# Changing a minibinder against a tyrosine recombinase domain protein

The target was a Tyr recombinase domain-containing protein from Enterobacterales.

Target sequence: MKGISQALKSADEVKAVAAELQRNAKSNLFYCLWVFMYESGLRISDVLKLRYEDVEGQSHLKVKQEKTGNVVRPKVTASMLSVVAQRKAEQAKMPVATDYIFSAATLRSRGNPVTRNTVFAEFGKMGRRAGFSNVGCHTPRKSRGRILFENGVPIEQIAHFLGQTDPRSTMYYIGYGQDVQDDLSDEFSLEW

Starting binder sequence: DEQRRKFRIMMKEARRLMKLGIFDEAFDLLDYIPDKFPNDKDANKEAEKLEAELKKKHKKAKQ

Computed backbone of the complex, before any changes:
Amino acid sequence: MKGISQALKSADEVKAVAAELQRNAKSNLFYCLWVFMYESGLRISDVLKLRYEDVEGQSHLKVKQEKTGNVVRPKVTASMLSVVAQRKAEQAKMPVATDYIFSAATLRSRGNPVTRNTVFAEFGKMGRRAGFSNVGCHTPRKSRGRILFENGVPIEQIAHFLGQTDPRSTMYYIGYGQDVQDDLSDEFSLEW
Amino acid sequence: DEQRRKFRIMMKEARRLMKLGIFDEAFDLLDYIPDKFPNDKDANKEAEKLEAELKKKHKKAKQ
Repeated sequence: MKGISQALKSADEVKAVAAELQRNAKSNLFYCLWVFMYESGLRISDVLKLRYEDVEGQSHLKVKQEKTGNVVRPKVTASMLSVVAQRKAEQAKMPVATDYIFSAATLRSRGNPVTRNTVFAEFGKMGRRAGFSNVGCHTPRKSRGRILFENGVPIEQIAHFLGQTDPRSTMYYIGYGQDVQDDLSDEFSLEW
Repeated sequence: DEQRRKFRIMMKEARRLMKLGIFDEAFDLLDYIPDKFPNDKDANKEAEKLEAELKKKHKKAKQ
């Protein structure tokens, strides 16, 4: 079975989807979410519950992952702070006050974060416009790990970054596929 | 019917990953089900039940 959602293989691919999420958008919510998820490597369930106080003024996030109970402490990057500031500026124009970074802050939202379902639809749509057929909610997280792998980071360090305990799980997660297997088949092939 | 077949394939894969101890991908696969089948209450309930089982297996494996 092909992967449920794909890992993108390069910074250019990740930026291509980000550009579509930003292009002609009425709200910066999905663009900022994509960037934040990529930079942090977090699962969407852990990102959607983030409040401004979890990020602003902090050198590191402190996240107990909802699914696993594992604790991760991603550094707060300049890109994270930039998109958080953009969210705050946009929300200041909205009718509902909220502490949630990734809320549309509309009356309908009641100040709650956007739903996973809405994110899945938007990431998928804009992913297809960027030329990728299977972009989902965790594509930014999978891509973060895949790009680290493509740049020579050992799989154990990537697992630690993602808060995963088993490098096998990490290899699956970043889309270890036939093309990587084909490369390994060629590597150390002997002349007989 | 096509969607129901896809759902069953995804559930089978999730159980396989759980059996192999590849818990992080199993968690993401089970989260993908409500993304893919948002209006299928039965599918979402089945995925929730399997996720509860997964959490128990994962907690046990961490000990």

No experiments stand behind these structures or binding outcomes; all are computed predictions.

## Round 1: R16D/E25Q

Taken together, R16D/E25Q was predicted to disfavor binding relative to the starting design, the first template. Binder Arg16, in helix 1, had only grazed target Tyr172, while Glu25, in helix 2, had formed a salt bridge with target Lys142. The variant could not be placed reliably. Glutamine keeps glutamate's reach but not its charge, so losing that bridge was a plausible cause, though Asp16 may have contributed.

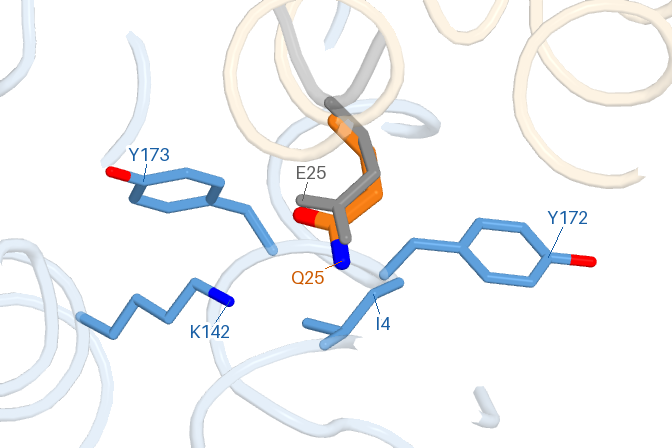
E25Q near target Lys142, Tyr172 and Tyr173, with the old side chain in gray, the new one in orange and target residues in blue. Only one of the repeated predictions is pictured each time, with dashes for its possible hydrogen bonds; a bond that most other predictions lack is treated as absent in the text.

## Round 2: R16T/D31Q

R16T/D31Q destabilized the modelled complex. Binder Asp31, in helix 2, had formed salt bridges with target Lys67 and Arg116, which a neutral glutamine cannot do. The variant's position on the target was uncertain. The missing charge seemed a likelier cause than Arg16's faint contact, but the changes were not separated.

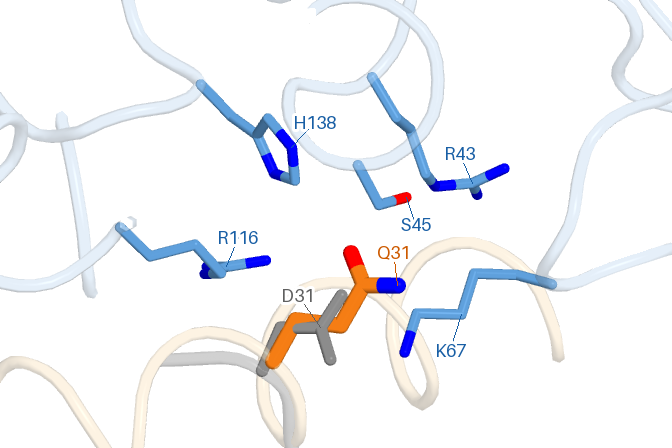
D31Q laid onto the template's pose, near target Lys67, Arg116 and His138.

## Round 3: D28A/K62R

The predicted outcome of D28A/K62R was a large loss of binding. Binder Asp28, in helix 2, had made a salt bridge with target Arg43 and had both hydrogen-bonded to and packed against His138 and Tyr173. Binder Lys62, in helix 3, had hydrogen-bonded to target Asn70 and the Thr68 backbone. No dependable binding mode emerged. Arginine can still donate hydrogen bonds, whereas alanine has no polar side chain, so suspicion fell mainly on D28A.

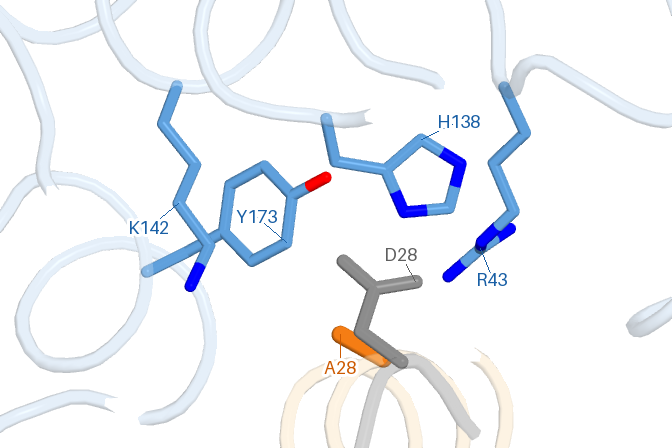
D28A laid onto the template's pose, among target Arg43, His138, Lys142 and Tyr173.

## Round 4: F27W/D28W

As a pair, F27W/D28W appeared to disfavor binding strongly in the prediction. Binder Phe27, in helix 2, had rested against target Lys67 and Thr68. With the new pose unresolved, I could only infer that adjacent tryptophans crowded the interface, or that Trp28 was a poor substitute for a small acid beside target Arg43.

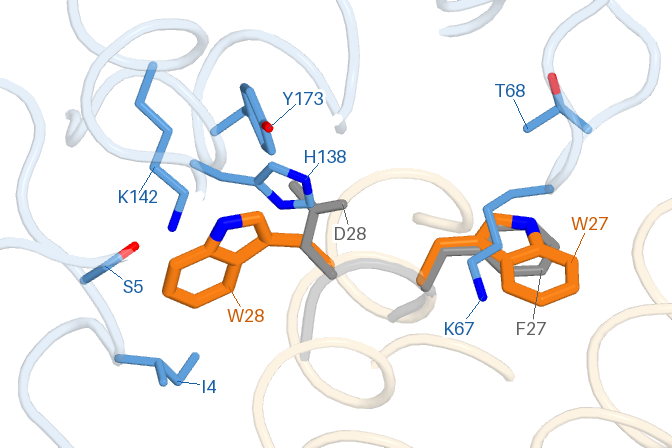
F27W/D28W laid onto the template's pose, near target Lys67, Thr68, His138 and Tyr173.

## Round 5: L20M

L20M left the predicted stability of the complex about the same. Binder Leu20, in helix 1, had made a backbone hydrogen bond with target Arg168, and Met20 kept it. Swapping similar hydrophobic side chains probably mattered little to such a contact. The template stayed as it was.

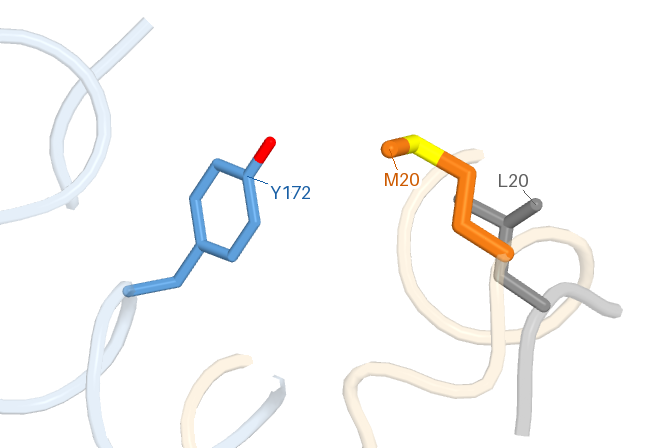
L20M near target Tyr172.

## Round 6: D28P/H58R

The computed outcome of D28P/H58R was a severe loss of binding. Binder His58, in helix 3, had packed against target Thr68, and the variant had no trustworthy pose to show whether arginine could do likewise. Proline removed Asp28's carboxylate and, lacking a backbone NH, may also have distorted helix 2.

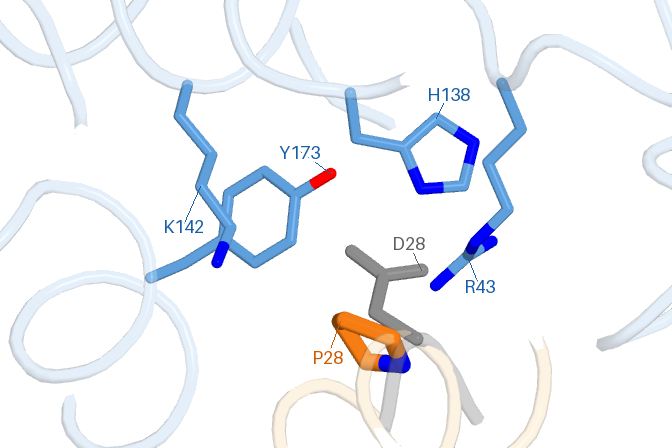
D28P laid onto the template's pose, near target Arg43, His138 and Tyr173.

## Round 7: F27Y/D28N/E51N

In combination, F27Y/D28N/E51N was predicted to disfavor binding. Binder Glu51, in helix 3, had packed against target Lys67 and formed a salt bridge with it. The variant thus lost the acids facing both Arg43 and Lys67 on the target, added a hydroxyl to the ring at binder position 27, and could not be positioned with confidence. The setback was milder than in the earlier Asp28 variants, perhaps because asparagine kept aspartate's shape and some hydrogen-bonding ability.

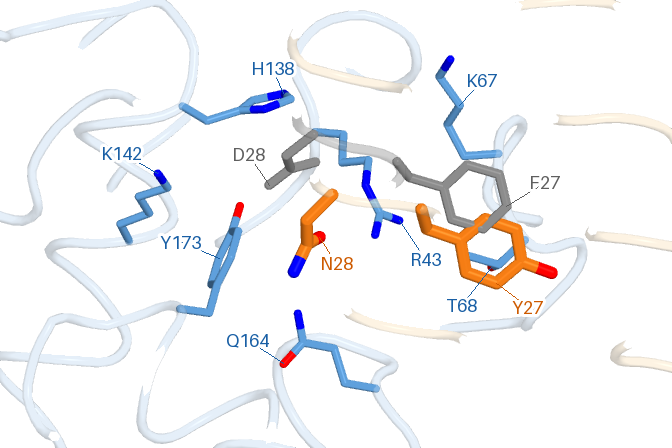
F27Y/D28N near target Arg43, Lys67, Thr68, His138 and Tyr173.

## Round 8: I22V/F27L/D31Y

I22V/F27L/D31Y was expected to destabilize the complex. Binder Ile22, in the loop before helix 2, had packed against target Ser169 and Tyr172. Valine and leucine offered less packing surface than the residues they replaced, and Tyr31 put a bulky neutral ring where an acid had met target Lys67 and Arg116. The pose was too uncertain to apportion blame.

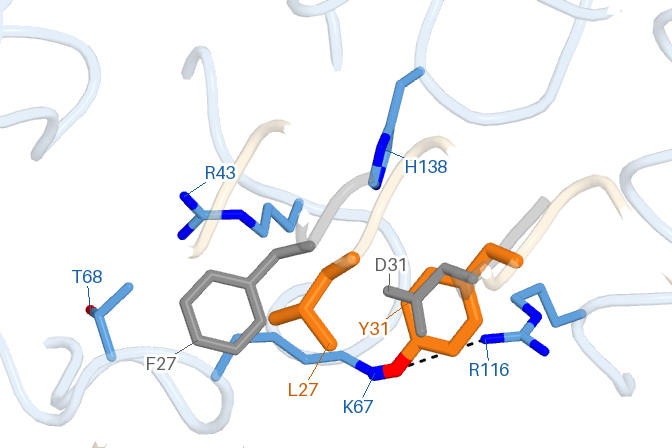
F27L/D31Y near target Lys67, Thr68 and Arg116.

## Round 9: D28A/P38A

The predicted outcome of D28A/P38A was a steep loss of binding, with no reliable placement on the target. Binder Pro38, in the loop after helix 2, had merely brushed target Asn117. D28A had now fared very poorly with two different partner changes, pointing to Asp28's polar network as the common cause.

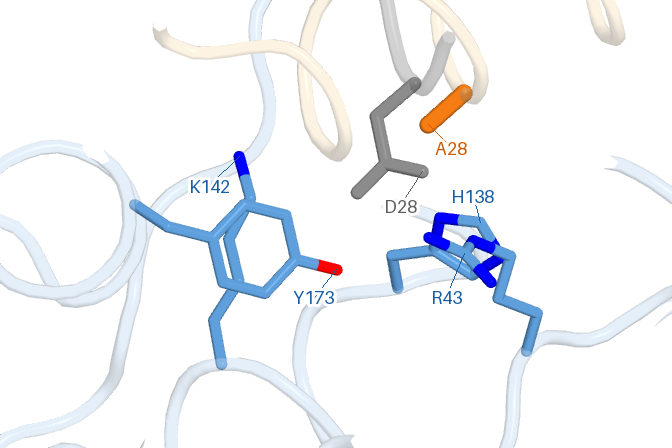
D28A among target Arg43, His138, Lys142 and Tyr173.

## Round 10: D31E

Taken on its own, D31E appeared binding-neutral in the prediction and was not kept. Binder Glu31 retained the salt bridge and packing with target Arg116 and added a backbone hydrogen bond to it, but it packed against Lys67 instead of pairing with its charge. Set beside the glutamine and tyrosine variants, this suggested that negative charge mattered more here than exact length.

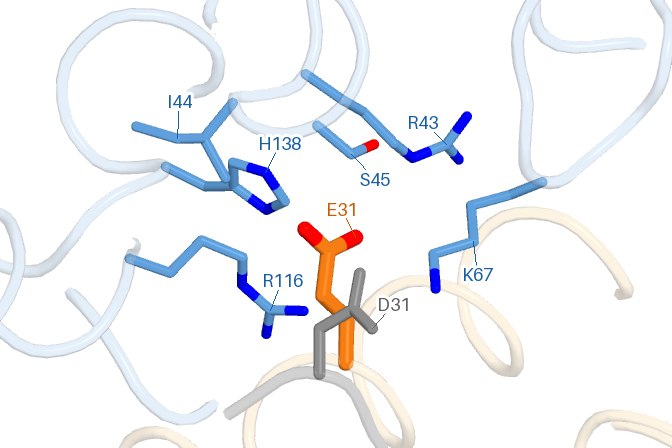
D31E near target Lys67, Arg116 and His138.

## Round 11: K6H/L20M/H58Y

K6H/L20M/H58Y stabilized the modelled complex and became the template. Binder Tyr58 kept the packing against target Thr68 and added a hydrogen bond to Asn70, which suited a longer ring with a polar tip. Neither lysine nor histidine at binder position 6, in helix 1, held a steady contact, and Met20 traded its bond to target Arg168 for a glancing touch on Tyr172. Since L20M alone had been neutral, H58Y was the likeliest contributor, though it was not isolated.

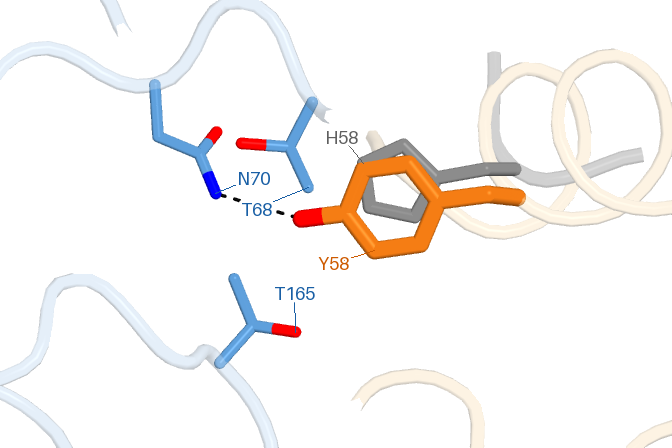
H58Y beside target Thr68 and Asn70.

## Round 12: E13K/D35N

The predicted outcome of E13K/D35N was a gain in binding, and both changes joined the template. Binder Glu13, in helix 1, had no steady contact in the previous template, and Lys13 only skimmed target Tyr172. Asn35, in helix 2, still packed against target Phe120 but gave up Asp35's salt bridge with Arg116.

Elsewhere, binder Glu25 gained packing on target Tyr172, while Asp24 lost its bridge to target Arg43, and Asp31 and Tyr32 lost packing on target Arg116 and Ile4, respectively. These contacts did not explain the improvement.

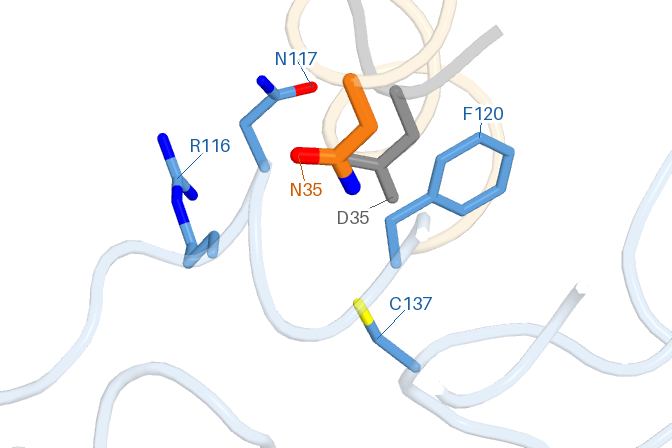
D35N near target Arg116, Asn117 and Phe120.

## Round 13: Y32L

By itself, Y32L was predicted to be binding-neutral, so tyrosine stayed. Binder Tyr32, in helix 2, had packed against target Phe120, and leucine reached both Phe120 and Ile4. Binder Asp24 regained its bridge to target Arg43, but Leu17 and Glu25 lost their packing on target Tyr172. An aromatic ring seemed unnecessary at position 32.

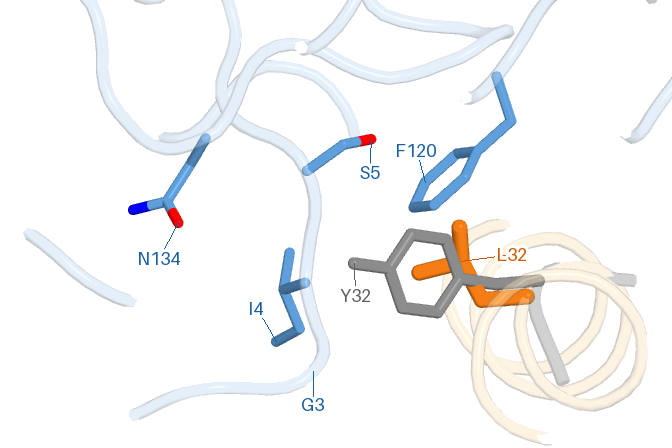
Y32L near target Ile4 and Phe120.

## Round 14: Y32D/K36L

Y32D/K36L was computed to stabilize the complex and was carried forward. Binder Asp32 only lightly touched target Gly3, Ser5, Phe120 and His138. One helical turn along, Leu36 packed against target Gly3 and Phe120, where Lys36 had made no lasting contact. The hydrogen bond to target His138 also passed from binder Asp28 to Asp31. Leucine plausibly took over covering Phe120, leaving position 32 free to be small and polar, but neither change was tested alone.

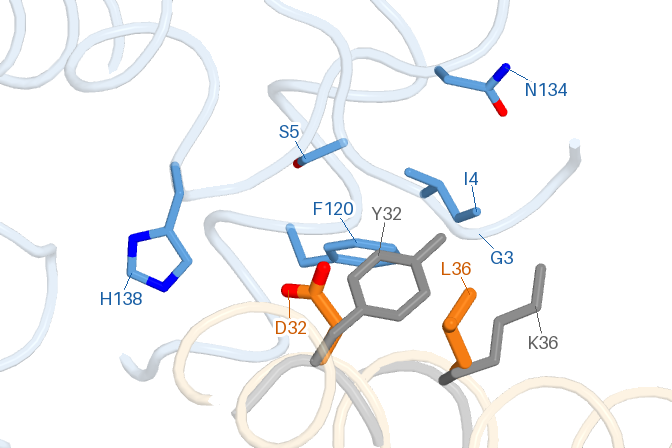
Y32D/K36L near target Gly3, Ser5, Phe120 and His138.

## Round 15: P34Q

The outcome of P34Q was a predicted gain in binding, and it entered the template. Binder Pro34, in helix 2, had made only marginal contact with target Arg116 and Asn117, whereas Gln34 hydrogen-bonded to Arg116. Binder Met10 gained packing on target Met1, and Asp24 gained a salt bridge and backbone hydrogen bond with target Arg43. Binder Phe23 lost a backbone bond to target Ser169, and Asp31 lost packing on target Lys67. The benefit could have come from the new amide, from a more regular helix without proline, or both.

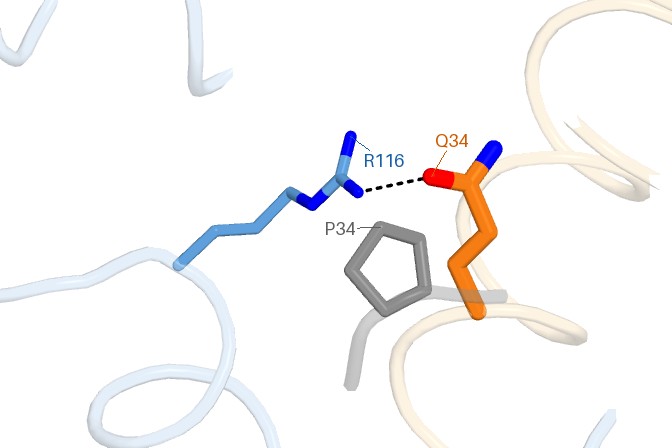
P34Q beside target Arg116.

## Round 16: N35G

Taken alone, N35G appeared neutral for predicted binding and was not adopted. In the template, binder Asn35 had hydrogen-bonded to target Arg116 and packed against it and Phe120, while glycine just grazed Asn117 and Phe120. Neighbors may have compensated: binder Asp32 now packed on target Phe120, and Gln34 on Arg116. Farther away, binder Asp24 gained a bridge to target Arg141, while contacts with target Lys2 and Ser169 were lost.

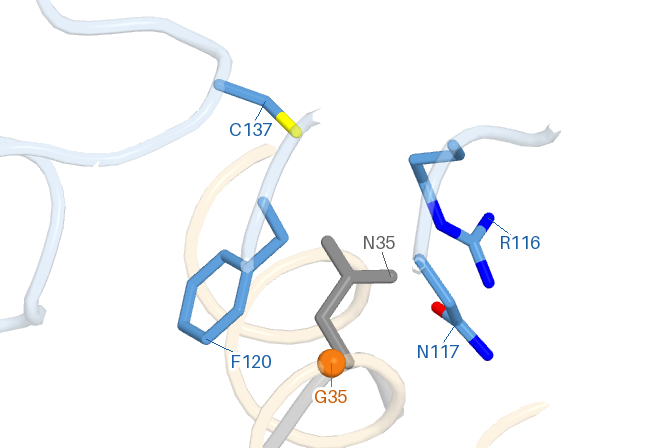
N35G near target Arg116, Asn117 and Phe120.

## Round 17: H6R/E25D/D31S

H6R/E25D/D31S greatly destabilized the modelled complex and was dropped. Binder His6 had by now been packing against target Lys2 and hydrogen-bonding to its backbone, but Arg6 held no steady contact. The shorter Asp25 lost Glu25's bridge to target Lys142 and its packing on Tyr172, contacting Tyr173 instead. Ser31 hydrogen-bonded to target Arg116 but formed neither of Asp31's salt bridges.

Binder Ile9 and Met10 also came away from target Met1, and Asp24 lost its backbone bond to target Arg43. The lost charge pairs probably mattered, though no single change could be blamed.

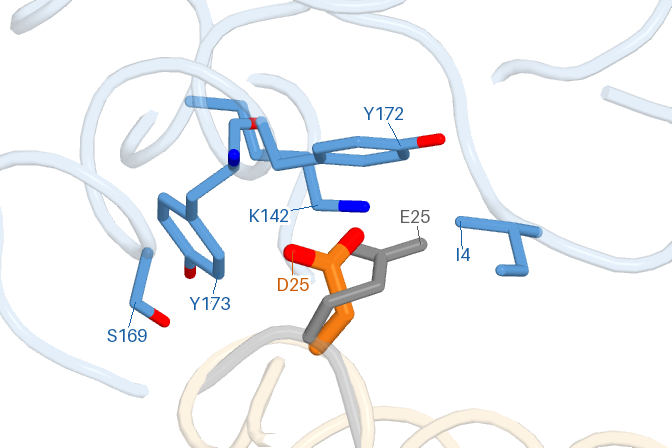
E25D near target Lys142, Tyr172 and Tyr173.

## The final design

The best design was the round 15 template, carrying K6H/E13K/L20M/Y32D/P34Q/D35N/K36L/H58Y. It was predicted to bind far better than the starting design, with a confidently modelled interface.

Final binder sequence: DEQRRHFRIMMKKARRLMKMGIFDEAFDLLDDIQNLFPNDKDANKEAEKLEAELKKKYKKAKQ

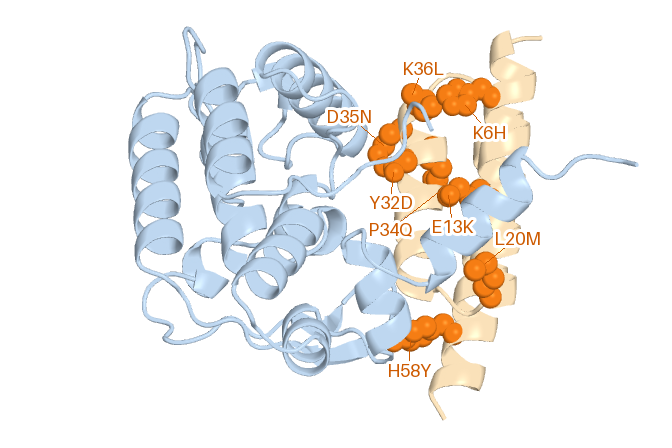
The whole final complex, with the target in pale blue, the binder in pale orange and the side chains that differ from the start as orange spheres.

## What this target wants from a binder

Above all, the predictions favored acids along binder helix 2, facing the target's basic residues. In the final design, Asp28 paired with target Arg43 and Lys142 and hydrogen-bonded to Tyr173, and Asp24 also engaged Arg43. Glu25 reached target Lys142, while Asp31, where glutamate also served, met target Lys67 and Arg116. Glu51 in helix 3 paired with Lys67 too.

Around that center, the favored designs had hydrophobic packing from binder Ile22 on target Tyr172, Phe27 on Lys67 and Thr68, and Leu36 on Phe120, with helix 1 lying against the target's N-terminus. They also had polar groups able to reach a partner: binder Gln34 to target Arg116, and Tyr58 and Lys62 to target Asn70. Binder positions 20, 32 and 35 were comparatively tolerant.

The predictions argued against replacing Asp28, removing the charge at position 31, and neutralizing or shortening Glu25, and every variant that altered Phe27 also fared worse. Those warnings all came from combined changes, with the evidence strongest for Asp28.